Researcher: The target is an anti-sigma factor antagonist from Streptosporangium: MRKLQGWEGQGRKLDTSIEDGPESAFTATSGLHGTTLVVRASGELDYCHTSVLRAELGRAWEGLRSPTLILDLSALTFCDSSGIGELLQARHHGLEEGVRLILTGVQGNLARRLNLAGLTQVFEVFPSLTEALEVA

The starting nanobody, numbered sequentially along its chain, is: QLQLVETGGGLVKPGGSLRLSCVVSGFGVSDGLMAWVRQAPGKELEWVSDILASVGLTYYADSVKGRFTISTDNAKNTLYLQMSSLKPEDTAVYYCARVVGPSLFEDHYWGQGTQVTVSS

Predicted starting complex, target first:
Amino acid sequence: MRKLQGWEGQGRKLDTSIEDGPESAFTATSGLHGTTLVVRASGELDYCHTSVLRAELGRAWEGLRSPTLILDLSALTFCDSSGIGELLQARHHGLEEGVRLILTGVQGNLARRLNLAGLTQVFEVFPSLTEALEVA
Amino acid sequence: QLQLVETGGGLVKPGGSLRLSCVVSGFGVSDGLMAWVRQAPGKELEWVSDILASVGLTYYADSVKGRFTISTDNAKNTLYLQMSSLKPEDTAVYYCARVVGPSLFEDHYWGQGTQVTVSS
């Protein structure tokens, strides 16, 4: 559980305003399970961090021709409209390349935000990474 | 009942412009993801552009970036595609779609399509 530094400060500098320490607000990592590319996103996917996810996805796809990409969102703690945009960008890229995009870990506030935007059924979603890997 | 009706297609010379319109009924054009999809003669369907107007997000296929602009008008419940610098390879039937599923072309609501022909 990350401490919410600066959340009570109105207009004050945040502890992480300049230095991204070992616990950065967002990370994305990727790996293969068989031929399936799995990208795990952790932390806060917002305006400041969508480029991090985009870069990781770009690197992963450039090196491999995976028939399915699984985006594991179970460790996300926050997602705003910019984060939604990045998820849609990933979907568009998959469609262009003939790559099936599967999301997992869509629950809580993320599920609510997708529903509010009319996107509840737009993404292919499985409850767990294990189940997603079985259909990939 | 949901309906989507495309208009604005036609014959145009290379370098020309057209604006496609899609009048939507049965749901709001800003209630979810709206798209333009095209099919050239003898070719597979191609995703052209989409818009999520509620949060201001747009997408364009590389083949049309910088030449096409997608937009909505909530008062008229209409989706638009402004096409500029048209090329012969833009010749296709253009479909308006309400995207409601994860596949490229299944489970969406479609209009009947409007023909765009770019020829000298």
């Amino acid at each position: 559980m990350r401490k919410l530094q600066g959340w009570e400060g109105q207009g004050r500098k945040l502890d992480t305003s300049i230095e991204d320490g070992p616990e950065s607000a967002f990370t994305a990592t990727s790996g293969l399970h068989g031929t399936t590319l799995v990208v795990r996103a952790s932390g806060e996917l917002d305006y400041c961090h969508t480029s991090v996810l985009r870069a990781e996805l770009g690197r992963a796809w450039e090196g491999l021709r995976s028939p399915t990409l699984i985006l594991d969102l179970s460790a996300l703690t926050f997602c705003d409209s910019s984060g939604i945009g990045e998820l849609l960008q990933a979907r568009h890229h998959g469609l262009e390349e003939g790559v099936r995009l599967i999301l997992t870990g869509v629950q809580g506030n993320l599920a609510r935000r997708l529903n509010l935007a009319g996107l509840t059924q737009v993404f292919e979603v499985f409850p767990s990474l294990t189940e997603a890997l079985e259909v990939a | 009942q949901l309906q989507l009706v495309e208009t604005g297609g036609g014959l145009v010379k290379p370098g020309g412009s057209l604006r496609l319109s899609c009048v939507v009924s049965g749901f709001g054009v800003s209630d979810g993801l709206m798209a333009w999809v095209r099919q050239a003669p003898g070719k597979e369907l191609e995703w052209v552009s989409d818009i999520l107007a509620s949060v201001g997000l747009t997408y364009y296929a590389d083949s049309v970036k910088g030449r096409f602009t997608i937009s909505t008008d909530n008062a008229k419940n209409t989706l638009y595609l402004q096409m500029s610098s048209l090329k012969p390879e833009d010749t296709a039937v253009y479909y308006c779609a309400r995207v409601v599923g994860p596949s490229l072309f299944e489970d969406h609501y479609w209009g009947q399509g409007t023909q765009v022909t770019v020829s000298s």

Modeller: Every structure and binding outcome here is a computed prediction, and none is a measurement.

Researcher: After V100M in CDR3, is the nanobody predicted to bind more or less tightly?

Modeller: More tightly, by the prediction, so this design becomes the template, the best so far and the base for further mutations. Valine and methionine both only graze the target's Gln121, so the contacts don't explain the gain.

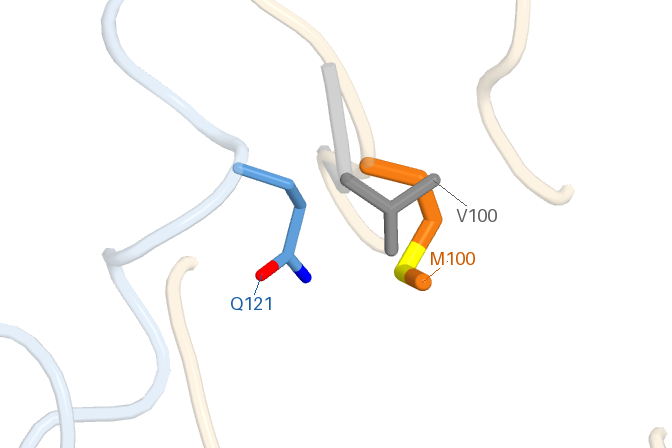
V100M beside target Gln121, with the old side chain gray, the new one orange and target residues blue. In every panel, a dashed line is a polar contact in that particular model; only those that persist from model to model count as bonds in the text.

Researcher: Would one expect L104R, also in CDR3, to bind less well than the template?

Modeller: No, better binding is expected, and L104R joins the template. Leucine rests against the target's Leu95, while arginine keeps that contact and also reaches Glu96. Its long stem and positive tip plausibly suit a hydrophobic residue next to an acidic one, although no salt bridge is modelled.

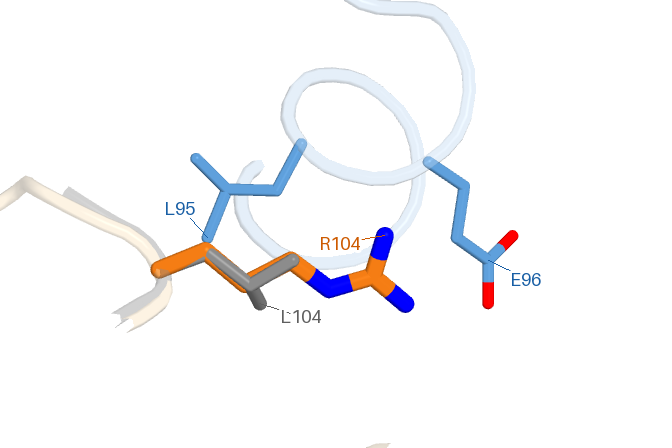
L104R with target Leu95 and Glu96.

Researcher: Is predicted binding lost with R104T?

Modeller: Yes, predicted binding declines, so Arg104 stays. Threonine hardly reaches the target's Leu95 and loses Glu96, and new packing between the binder's Asp50 and target His92 doesn't compensate. The side chain is probably too short for this stretch of helix.

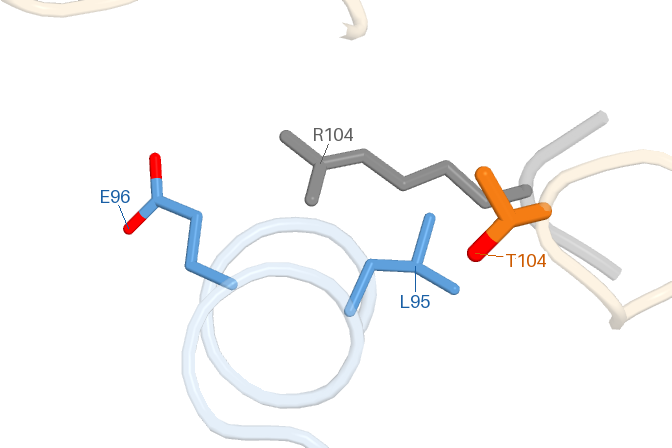
R104T with target Leu95 and Glu96.

Researcher: Does M100H make the modelled binding stronger or weaker?

Modeller: Apparently neither; modelled binding looks about the same, and the template keeps Met100. Histidine forms a hydrogen bond to the target's Gln121, which methionine only brushes. The bond may merely replace ones that both polar groups would otherwise make with water.

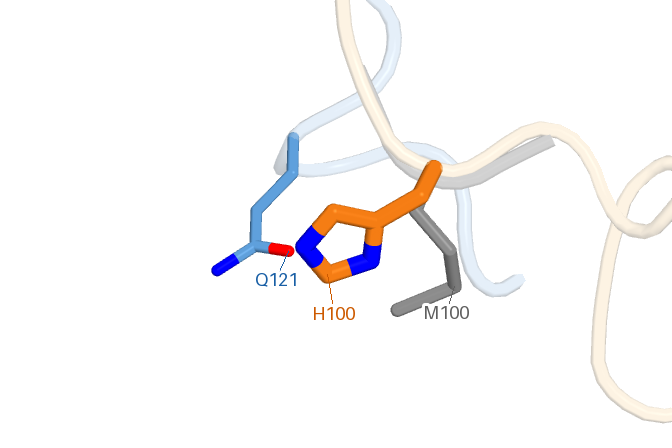
M100H with target Gln121.

Researcher: Would one anticipate weaker binding from G32Y, in CDR1?

Modeller: No, comparable binding is anticipated, and Gly32 stays. Glycine lies at the fringe of the target's Ala117 and Gly118, whereas tyrosine settles against Gly118. There seems to be room for a ring, but contact with a loop residue that has no side chain may offer little.

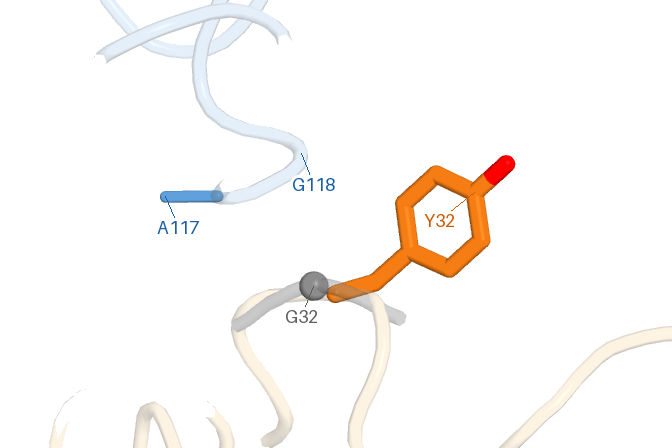
G32Y with target Ala117 and Gly118.

Researcher: Does Y59K, in CDR2, cost any predicted binding?

Modeller: Yes, predicted binding falls sharply, so Tyr59 stays. Tyrosine lies against the target's His92 and hydrogen-bonds to Glu96. Lysine keeps the His92 contact but loses the bond, despite a charge that might seem to suit glutamate. The pose also shifts, parting the binder's Leu52, Leu57 and Val99 from target Ala117, Ile84 and Val122, respectively. The rigid ring and its hydroxyl may help position the whole nanobody.

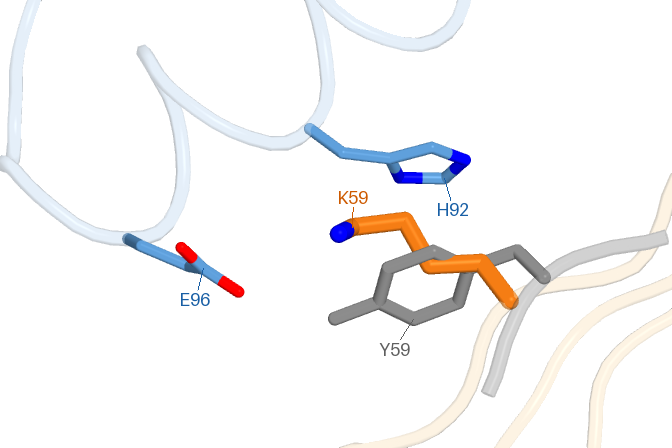
Y59K with target His92 and Glu96.

Researcher: After P102Y in CDR3, is the expected binding tighter or looser?

Modeller: It is expected to be far looser, and Pro102 stays. Proline sits against the target's Phe123 and Glu124, but with tyrosine the nanobody can't be placed reliably, so there are no new contacts to interpret. The large ring may not fit, or CDR3 may need proline's constraint on its backbone.

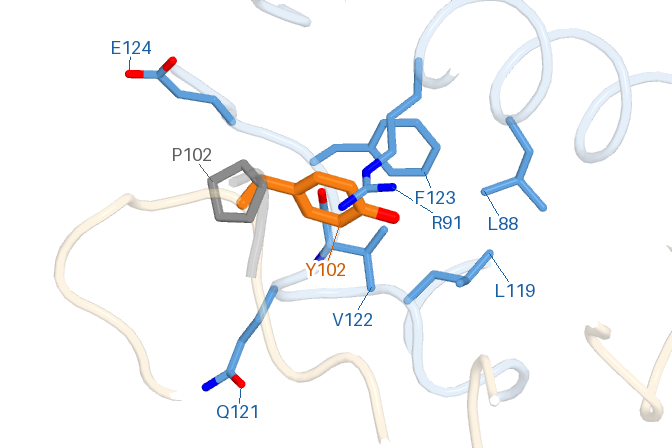
P102Y laid onto the template's pose, with target residues including Val122, Phe123 and Glu124.

Researcher: Would the L57D design, changed in CDR2, be expected to bind less well than the template?

Modeller: Yes, much weaker binding is expected, and the mutation is dropped. Leucine covers Ile84 and Gly85 on a target helix, while the aspartate design has no dependable predicted arrangement. Burying a charge on that nonpolar patch would probably strip away its water without supplying a partner.

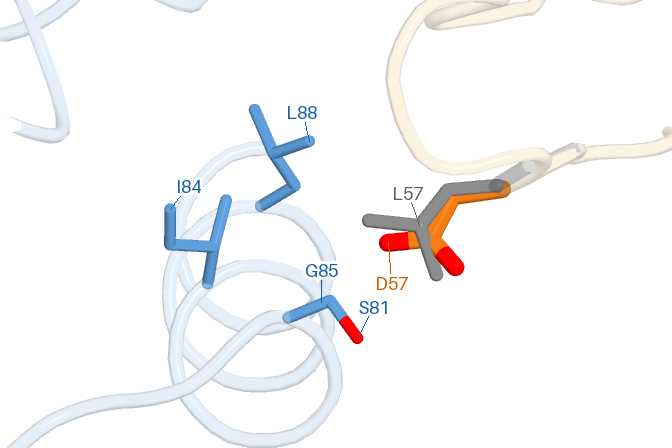
L57D laid onto the template's pose, with target Ser81, Ile84, Gly85 and Leu88.

Researcher: Is computed binding lost with V99Y, in CDR3?

Modeller: Yes, computed binding declines, and Val99 stays. Valine nestles against the target's Val122, whereas tyrosine only skims it and Arg91. Elsewhere, the binder's Asp50 gains a salt bridge to target Arg91, and its Tyr59 trades the hydrogen bond to target Glu96 for one to the Gly85 backbone, plus contact with Leu88. The binder's Leu52 and Leu57 lose target Ala117 and Ile84. The larger ring seems to force a rearrangement that costs more than the new bonds return.

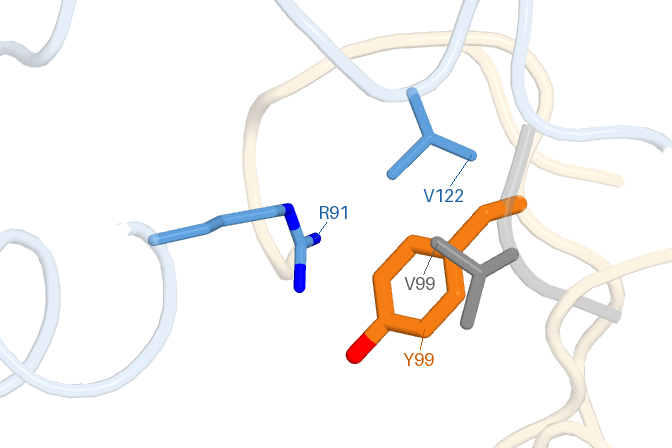
V99Y with target Arg91 and Val122.

Researcher: With L52T in CDR2, does predicted affinity rise or fall?

Modeller: Neither, it seems; the prediction is about level, and the template keeps Leu52. Leucine touches the target's Ala117 and Leu119, while the smaller threonine holds only Leu119. That suggests the Ala117 contact is dispensable.

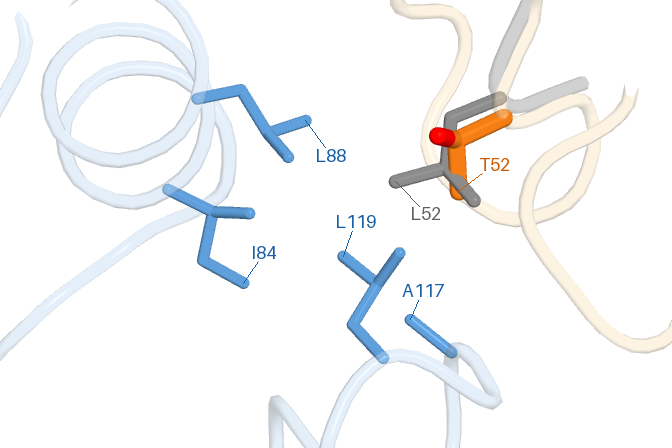
L52T with target Ile84, Leu88, Ala117 and Leu119.

Researcher: Would one anticipate P102M binding less well than the template?

Modeller: Yes, weaker binding is anticipated, so Pro102 stays. Methionine retains the target's Phe123 and Glu124 and adds Val122, but the binder's Val99 loses its own contact with Val122. A flexible chain may be easier to accommodate than tyrosine's ring while still failing to shape the loop as proline does.

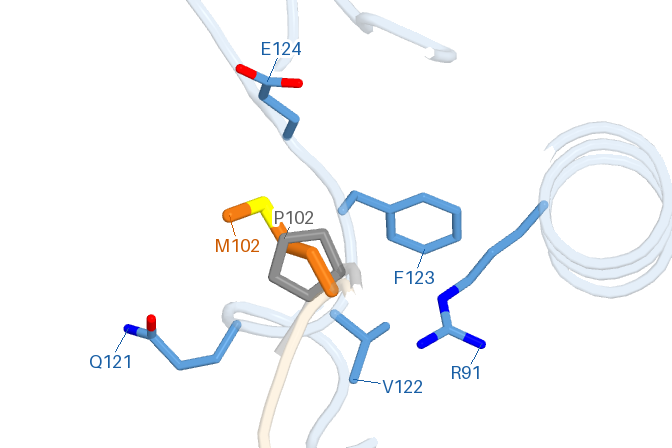
P102M with target residues including Val122, Phe123 and Glu124.

Researcher: Does predicted binding suffer with G101H, next door in CDR3?

Modeller: Yes, the predicted loss is large, and Gly101 stays. The backbone hydrogen bond from this position to the target's Arg91 survives. The binder's Pro102 even gains a backbone bond to Arg91, and both it and binder Leu33 now meet target Val122. However, the binder's Arg104 comes away from target Leu95. Adding a side chain probably reshapes a loop that relies on glycine's small size or backbone freedom, though the contacts alone don't account for so steep a drop.

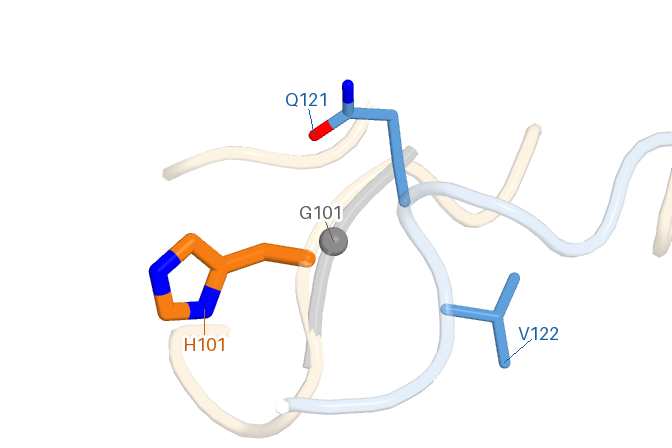
G101H with target Gln121 and Val122.

Researcher: After L57F, is the nanobody modelled to bind more or less tightly?

Modeller: More tightly, as modelled, and L57F enters the template. Leucine contacts the target's Ile84 and Gly85, while phenylalanine spreads along the helix over Gly85, Leu88, Gln89 and His92. The binder's Val55 takes over target Ile84, and its Leu52 gains Leu88. A broad nonpolar ring appears to cover this surface more fully, which also fits aspartate's poor showing here.

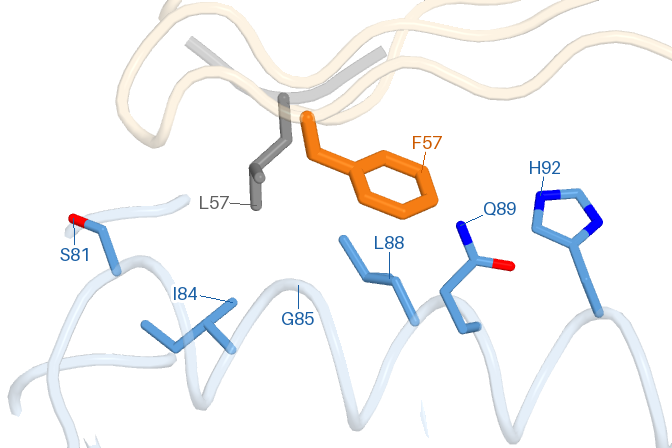
L57F with target Ser81, Ile84, Gly85, Leu88, Gln89 and His92.

Researcher: Would one expect T58Y, beside it in CDR2, to bind less well than this template?

Modeller: No, similar binding is expected, and Thr58 stays. Threonine has no consistent contact with the target, and tyrosine only brushes its Gln89. Although both neighbours lie in the interface, this side chain seems to contribute little.

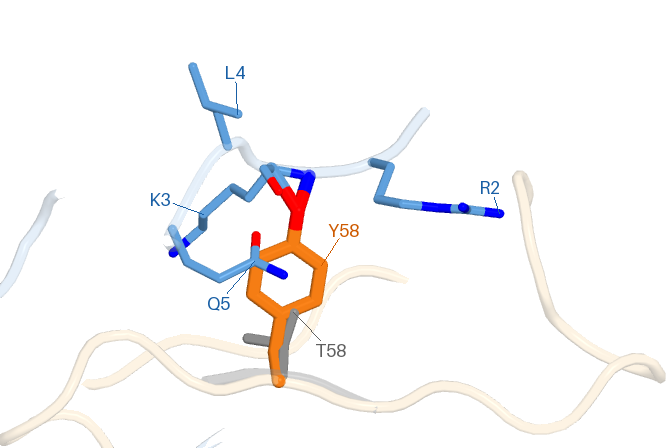
T58Y with the old binder laid onto the new pose, showing target Arg2, Lys3, Leu4 and Gln5.

Researcher: Is predicted binding lost with P102Y now that the template carries Phe57?

Modeller: Yes, predicted binding again drops steeply, and Pro102 stays. Proline rests on the target's Glu124 in this template, and tyrosine once more leaves the complex without a trustworthy structure. Better packing in CDR2 apparently can't offset this change in CDR3.

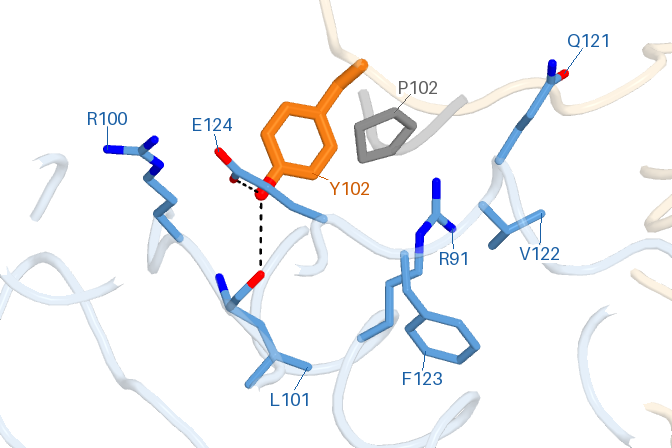
P102Y with target residues including Arg91, Val122, Phe123 and Glu124.

Researcher: Which design comes out best overall?

Modeller: V100M+L104R+L57F, which has a confidently modelled interface and is predicted to bind far better than the start. Its sequence is: QLQLVETGGGLVKPGGSLRLSCVVSGFGVSDGLMAWVRQAPGKELEWVSDILASVGFTYYADSVKGRFTISTDNAKNTLYLQMSSLKPEDTAVYYCARVMGPSRFEDHYWGQGTQVTVSS

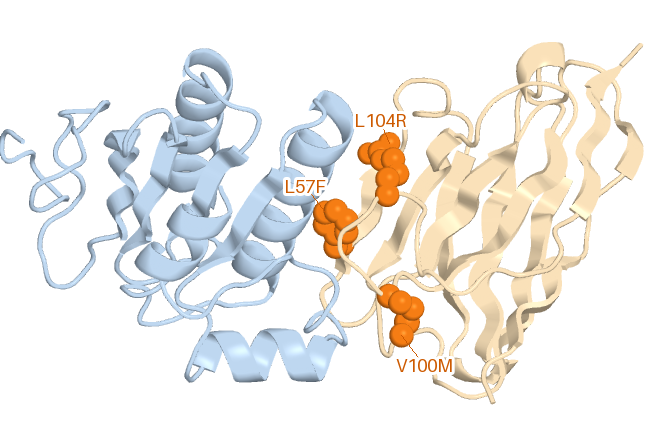
The whole final complex, with the target pale blue, the binder pale orange and the side chains of V100M+L104R+L57F as orange spheres.

Researcher: What does this target want from a binder?

Modeller: The predictions favor aromatic side chains in CDR2 against the target helix spanning Ser81 to Glu96. The binder's Phe57 covers Gly85, Leu88, Gln89 and His92 there, while its Tyr59 lies on His92 and hydrogen-bonds to Glu96. Binder Trp47 and Asp50 also meet His92, and Val55 meets Ser81 and Ile84, though no mutation tests those three positions.

In CDR3, they favor compact residues beside the target's Arg91 and its loop from Val122 to Glu124: a small hydrophobic Val99, Gly101 with no side chain, and a rigid Pro102. A long arginine at binder position 104 does best against target Leu95. At binder position 100, methionine is preferred to valine for no clear reason, and histidine does about as well. The changes tried at 32, 52 and 58 make little difference.

The predictions argue against aspartate at 57, lysine at 59, a short threonine at 104, and extra bulk at 99, 101 or 102. An added contact or hydrogen bond needn't improve predicted binding, especially when it disturbs packing elsewhere.